A phenylalanine on a helix, with two prolines just beyond it and arginine-bearing loops nearby, marks the binding site on this target, a response regulatory domain-containing protein. The binder is an antibody Fv with a heavy and a light chain.

Target sequence: MTNVLVLGRERHLVDASIAIITENGFQAIGVTRDEEAFALLDTGQFAAVLVGSGVEFASRPPVKRHAAPHGTVVLEARRVPMQTVQEHVRDEIVPQLRQL

Starting binder: VH: EVQLVESGGGLVQPGGSLRLSCAASGFSFSDGETNWVRQAPGKGLEWVGEINPNGLIATTHYAESVKGRFTISRDDSKNSLYLQMNSLKTEDTAVYYCARELAEFDEDTDEWDFSQPWGQGTTVTVSS VL: DIVMTQTPLSLSVTPGQPASISCKSSQSLEQSESNTNLNWVLQKPGQSPQRLIYEASNRDSGVPDRFSGSGSGTDFTLKISRVEAEDVGVYYCMQFFYPQTFGQGTKLEIK

Predicted structure:
């Protein structure tokens, strides 16, 4: 079963992402703090981590460093103006998860 | 030592094609976002496009002025990026740069160093 | 596309004096409270561009602390507390939503 970690800054957006991911047949849990994400990544239990578009640039390389030893794929959410989080996750993230 | 080197520029007639290369040393293109940026003679900087290698599928985005004519690709075995330019126009005349987001962990200080290396550029001239 | 407007387009500064460059965007550049999609780039004469500031206010490694970025929303400022001869060049703001766009550039000269 593909297990996904979601890291974002706003809880309601993390939860919305989790809802779409679980609707599509994956397992997901979400956090909003870097330290929590690092601890979870270090367990090696995740196939992927979704980094929300609101996560600061300086937080992203540490996430990649914690993911790399475990082969955890890092997916960085990007959106254009006028695209919702739900649209982005459904249209661009879920298809990548299916290829894991 | 981190380095980017662009190559493949030259003189080409309108409607022609050209492939630019951006070779990296000291880091891997598979680790981060890379951009192509151009500068027409005497003008400012203009974003051309990007390739984002995060995940299993590299995604690309392009400026509207080049969309459908330019294609960014990556060859991990040569640690190189390419810009395939088709249907070239005189307004594509510019110096073309590649630039890459880079973060390096300093083991001595336990701190991250952030930078954006740029190559020295390669010149494309589109003229009849 | 988000339009980036810089003022002034040209600036002559006596060495040791401060300089300030304004950048205004046609839309908000805030992705989140702590994630602002604005960078500052310098191109020195005859050189490739180099990034100075990322996410409005953070200096890249090796950038002197006399450079500082500030602002939010649609209004941003780059300040140089004491201009040095090596600071001459063209300064660009740029935003990195899609499509990414640059300002017109501000040429800084020593008088």
């Amino acid at each position: 079963m593909t297990n996904v970690l979601v890291l974002g800054r706003e809880r309601h957006l993390v939860d919305a992402s989790i809802a779409i991911i679980t609707e599509n047949g994956f397992q997901a849990i979400g956090v909003t703090r870097d330290e929590e994400a690092f601890a979870l990544l270090d367990t090696g239990q995740f196939a992927a981590v979704l980094v929300g578009s609101g996560v600061e640039f300086a937080s992203r390389p540490p996430v990649k460093r914690h993911a790399a030893p475990h082969g955890t794929v890092v997916l960085e959410a990007r959106r254009v103006p006028m695209q919702t989080v739900q649209e982005h996750v459904r249209d661009e993230i879920v298809p990548q998860l299916r290829q894991l | 030592e981190v380095q980017l080197v662009e190559s493949g520029g030259g003189l080409v007639q309108p409607g022609g094609s050209l492939r630019l290369s951006c070779a990296a040393s000291g880091f891997s293109f598979s680790d981060g976002e890379t951009n192509w940026v151009r500068q027409a003679p005497g003008k400012g900087l203009e974003w051309v496009g990007e390739i984002n290698p995060n995940g299993l599928i590299a995604t690309t985005h392009y400026a509207e002025s080049v969309k459908g004519r330019f294609t960014i690709s990556r060859d991990d075995s040569k640690n190189s990026l390419y810009l395939q330019m088709n249907s070239l126009k005189t307004e594509d005349t510019a110096v073309y740069y590649c630039a890459r987001e880079l973060a390096e962990f300093d083991e001595d200080t336990d701190e991250w160093d952030f930078s954006q290396p740029w190559g020295q550029g390669t010149t494309v001239t589109v003229s009849s | 596309d988000i339009v980036m407007t810089q003022t002034p387009l040209s600036l002559s500064v006596t060495p040791g004096q401060p300089a300030s460059i304004s950048c205004k965007s046609s839309q908000s550049l805030e992705q989140s409270e702590s994630n602002t999609n604005l960078n500052w780039v310098l191109q020195k004469p005859g050189q490739s561009p180099q990034r100075l500031i990322y996410e409005a206010s953070n200096r890249d490694s090796g950038v002197p602390d006399r450079f500082s970025g500030s602002g939010s929303g649609t209004d941003f400022t780059l300040k140089i507390s004491r201009v040095e001869a090596e600071d001459v060049g063209v300064y660009y703001c740029m935003q990195f939503f899609y499509p990414q766009t640059f300002g017109q550039g501000t040429k800084l000269e020593i008088k």

All structures and binding effects here are computed predictions, not experimental findings. Numbering runs sequentially along each chain and follows no antibody scheme. Each variant is compared with the baseline, the best design up to that point.

Heavy A103, in CDR-H3, rests against target P61. Is the A103→K variant likely to gain or lose affinity?

Result: It is predicted to lose a great deal, and no reliable bound structure emerges. A long, charged lysine probably cannot fit where a methyl group meets the helix.

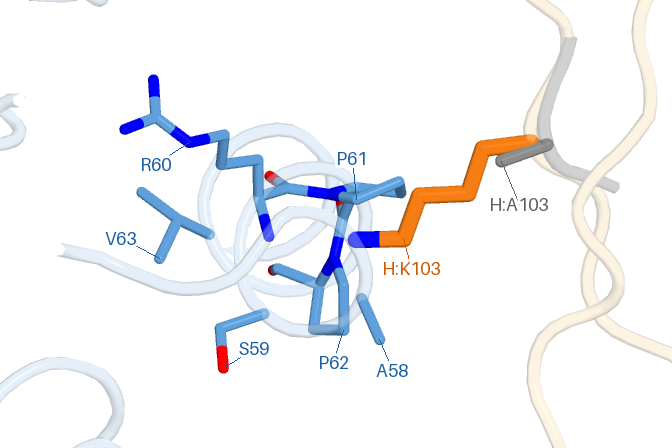
Heavy A103→K is laid onto the baseline pose near target P61 and P62, with the old side chain gray, the new one orange and target residues blue. Only one of the repeated predictions is pictured each time, with dashes for its possible hydrogen bonds; a bond that most other predictions lack is treated as absent in the text.

Light N35, in CDR-L1, hydrogen-bonds to the backbone of target S53 and V55 and touches target G54. Does N35→Q strengthen the binder's hold?

Result: No, predicted binding stays roughly where it was, and the edit is set aside. Glutamine keeps those contacts, presumably because it offers the same amide group. Among other shifts, the salt bridges of heavy E33 and E50 move from target R78 to R79.

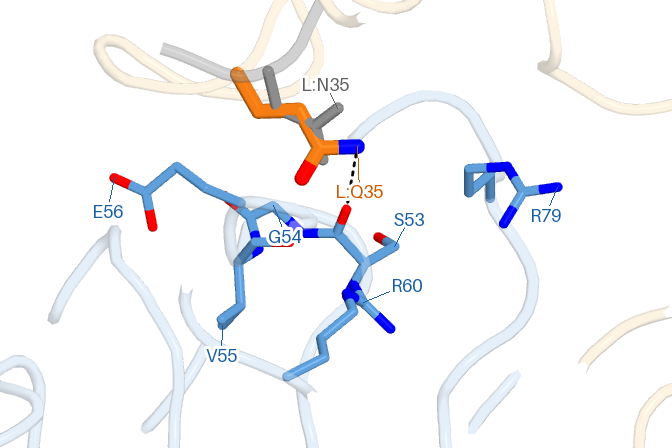
Light N35→Q is shown beside target S53, G54 and V55.

Heavy W112, in CDR-H3, lies across target P61, P62 and R65. Would W112→V make a better binder?

Result: No, the prediction is a far worse binder, with no dependable placement on the target. Valine likely cannot span the surface that the broad indole ring covers.

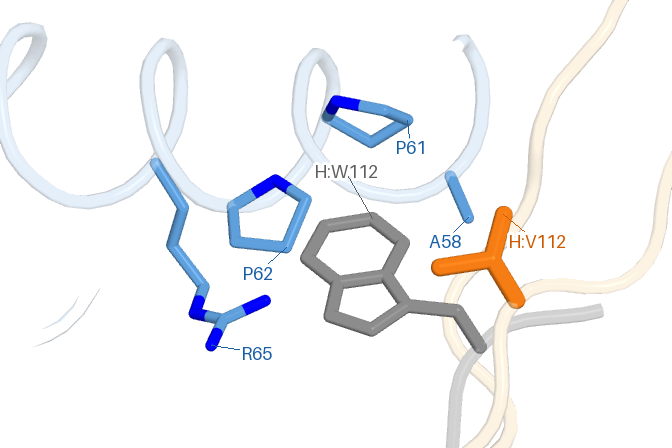
Heavy W112→V is shown with target P61, P62 and R65.

Heavy D31, in CDR-H1, only grazes target K64. Does D31→W strengthen or weaken the complex?

Result: It is predicted to do neither, so the baseline stands. Tryptophan settles against target F57, P61 and K64, and the contacts do not explain why this added packing brings no gain.

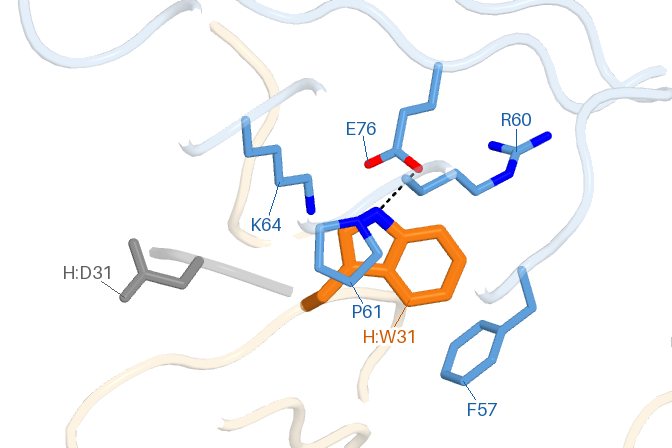
Heavy D31→W is shown near target F57, P61 and K64, with the old binder laid onto the new pose.

Does heavy W112→L, which replaces the ring over target P61, P62 and R65, strengthen binding?

Result: No, computed binding gets much weaker, and the bound arrangement becomes uncertain. Leucine is larger than valine yet also fails, suggesting that hydrophobicity alone cannot replace a wide, flat ring.

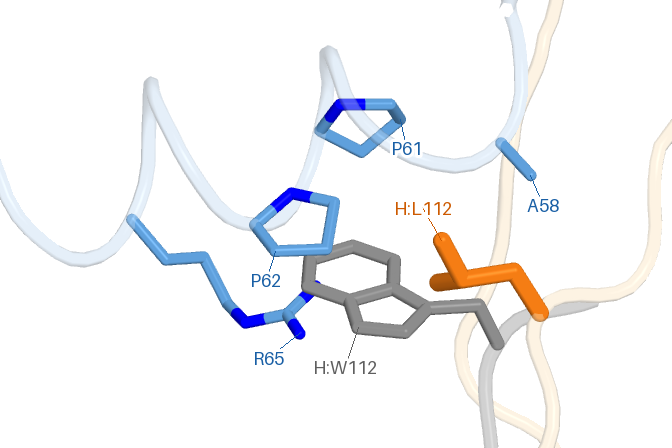
Heavy W112→L is shown with target P61, P62 and R65.

Light Y54, a framework residue, leans on target F57. Would Y54→F disrupt binding?

Result: No, modelled binding looks undisturbed. Phenylalanine keeps the contact with target F57, so the hydroxyl seems dispensable. With nothing gained, tyrosine stays in the baseline.

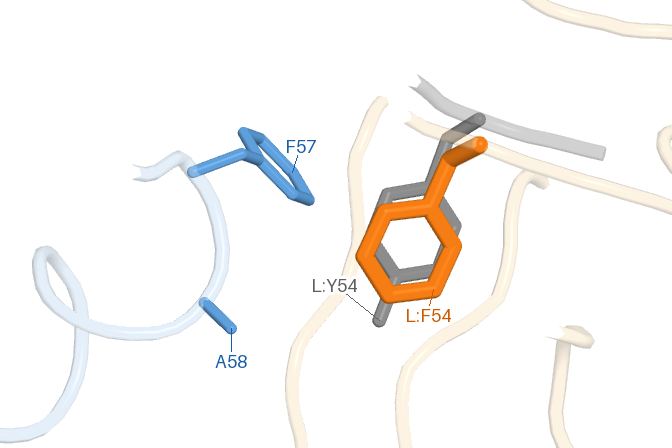
Light Y54→F is shown beside target F57 and A58.

Light E55, in CDR-L2, touches target F57 and hydrogen-bonds to its backbone. Is the E55→K variant likely to gain or lose affinity?

Result: A large loss is predicted, with no trustworthy model of the complex. Glutamate can accept a hydrogen bond from a backbone NH, which the lysine side chain cannot, and that may account for the loss.

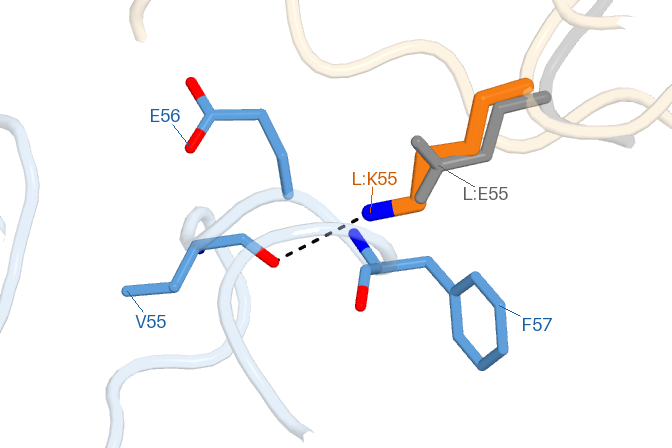
Light E55→K is shown with target V55, E56 and F57.

Heavy N52, in CDR-H2, makes only glancing contact with target R78. Does N52→K strengthen the binder's hold?

Result: Yes, it strengthens predicted binding and enters the baseline. Lysine forms a salt bridge with target E76, and heavy H61 comes to rest against target R78. These gains apparently outweigh the lysine's closeness to another positive charge, target R60.

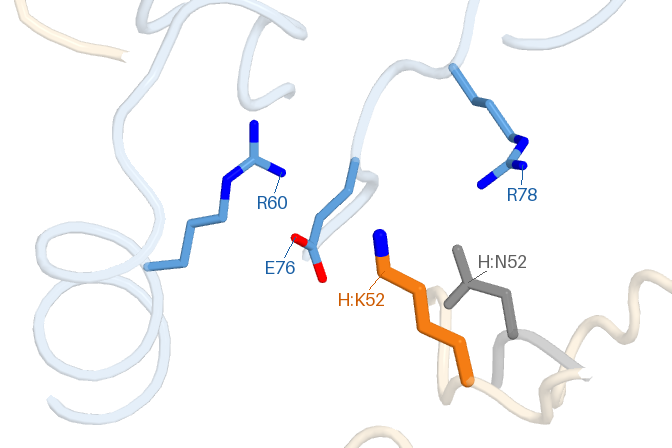
Heavy N52→K is shown among target R60, E76 and R78.

Heavy F105, in CDR-H3, sits against target R65. Would F105→D make a better binder?

Result: No, a far worse one is predicted, and it cannot be placed reliably. Although aspartate could in principle pair with arginine, it is short and costly to strip of water, and it probably cannot replace the ring's packing surface.

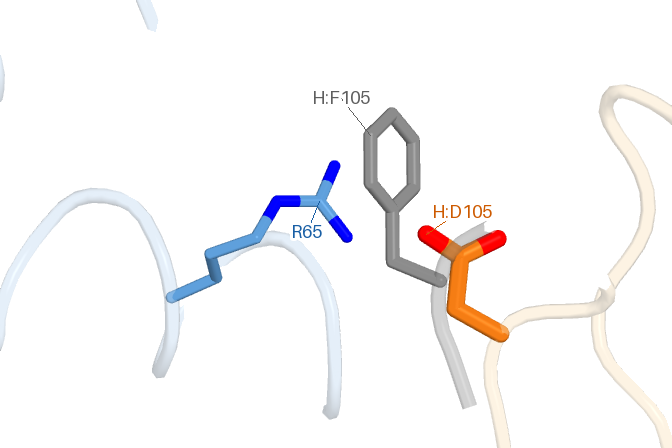
Heavy F105→D is shown beside target R65.

Light N35 now touches target G54 and E56 while bonding to the backbone of target S53 and V55. Does N35→E strengthen or weaken the complex?

Result: It weakens the modelled complex. Glutamate loses the hydrogen bonds and merely brushes the loop, while light Y98 loses contact with target R78. Since the similarly sized glutamine is tolerated, the likely cause is the exchange of a neutral hydrogen-bond donor for a negative group that only accepts.

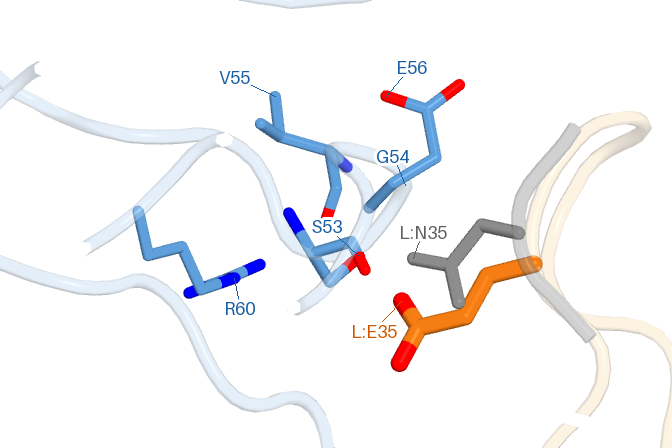
Light N35→E is shown with target S53, G54, V55 and E56.

Heavy E101, in CDR-H3, lies against target F57. Does E101→L strengthen binding?

Result: No, predicted binding gets much weaker, leaving no credible bound structure. Leucine would seem a natural partner for phenylalanine, so this contact does not explain the loss.

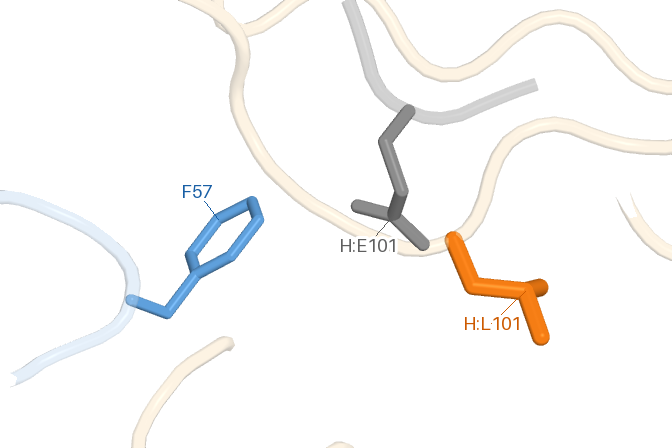
Heavy E101→L is laid onto the baseline pose beside target F57.

With heavy K52 in the baseline, heavy W112 still covers target P61, P62 and R65. Would W112→V disrupt binding in this setting?

Result: Yes, computed binding is severely disrupted, and again the binder finds no convincing position. The added salt bridge apparently cannot make up for the missing ring.

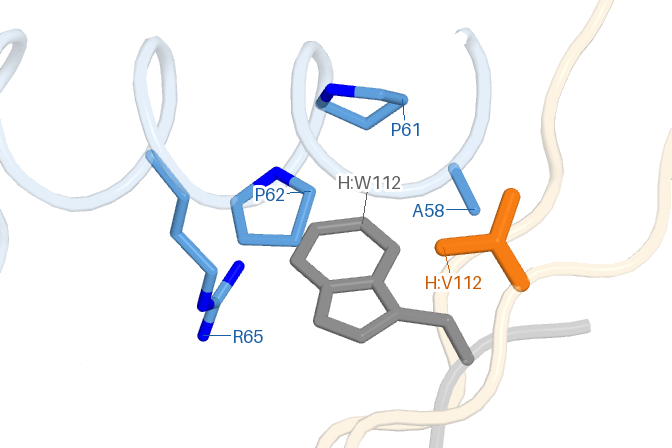
Heavy W112→V is shown with target A58, P61, P62 and R65.

Light Q31, in CDR-L1, hydrogen-bonds to target S53 and touches both it and target G54. Is the Q31→L variant likely to gain or lose affinity?

Result: Likely neither; predicted affinity holds, and the edit is not kept. Leucine only skims target S53 and R79, and light S32 loses its packing against target G54. The lost contacts seem to contribute little in this baseline.

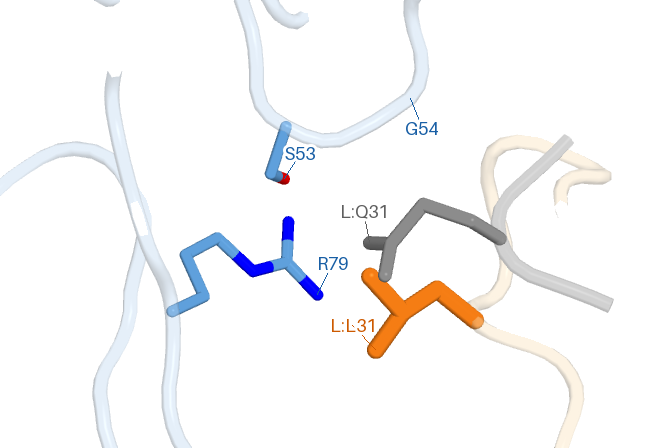
Light Q31→L is shown near target S53, G54 and R79.

Heavy A58, in CDR-H2, has no lasting contact with the target. Does A58→T strengthen the binder's hold?

Result: Yes, it strengthens predicted binding and is carried forward. Threonine makes no consistent contact either, so the interface offers no explanation. An effect on the loop's shape is one possibility.

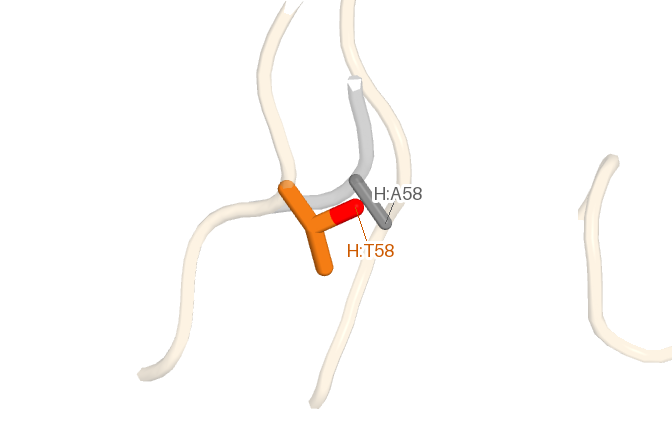
Heavy A58→T is shown with no target residue close enough to draw.

Light P99, in CDR-L3, makes no regular contact with the target. Would P99→S make a better binder?

Result: Yes, a better binder is predicted, and the edit is kept. Serine does not itself engage the target, but light Q31 gains a hydrogen bond to target R79, and light F97 gains packing and a backbone hydrogen bond there. Heavy K52 no longer sits close to target R60. In exchange, heavy E50 loses its salt bridge with target R78, and light S32 its hydrogen bond to target G54. Removing proline's constraint may let the light chain settle around target R79.

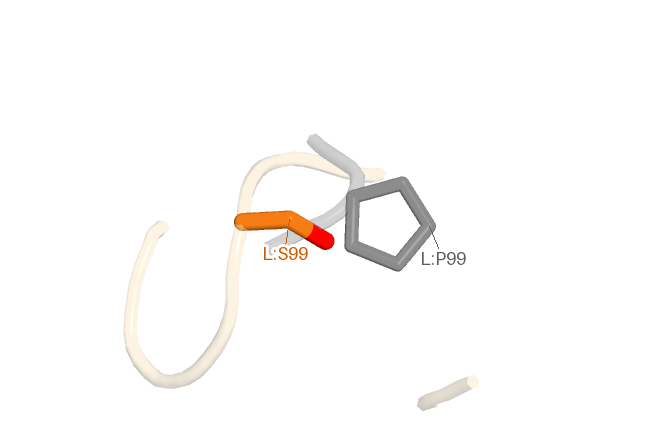
Light P99→S is shown with no target residue near enough to appear.

The best design overall combines heavy N52→K, heavy A58→T and light P99→S. It is predicted to bind far better than the start, and its interface is modelled with confidence.

Final binder: VH: EVQLVESGGGLVQPGGSLRLSCAASGFSFSDGETNWVRQAPGKGLEWVGEIKPNGLITTTHYAESVKGRFTISRDDSKNSLYLQMNSLKTEDTAVYYCARELAEFDEDTDEWDFSQPWGQGTTVTVSS VL: DIVMTQTPLSLSVTPGQPASISCKSSQSLEQSESNTNLNWVLQKPGQSPQRLIYEASNRDSGVPDRFSGSGSGTDFTLKISRVEAEDVGVYYCMQFFYSQTFGQGTKLEIK

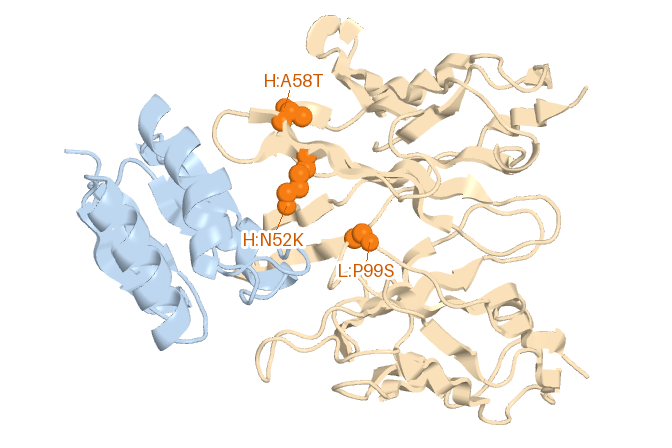
The whole final complex is shown with the target pale blue, the binder pale orange and the side chains that differ from the start as orange spheres.

The predictions favor a binder that covers the target helix bearing F57, P61, P62 and R65 with aromatic rings at heavy W112 and F105 and a small side chain at heavy A103. Beside target F57, they favor keeping the glutamates at heavy E101 and light E55, while either tyrosine or phenylalanine serves at light position 54. Elsewhere they favor lysine at heavy 52 to pair with target E76, and a neutral amide at light 35 beside the target's G54 loop. Threonine at heavy 58 and serine at light 99 appear to help indirectly.

The edits to avoid are those that shrink heavy W112, put lysine at heavy 103 or light 55, put an acid at heavy 105 or light 35, or trade heavy E101 for leucine. Extra contact alone, as with tryptophan at heavy 31, need not improve predicted binding.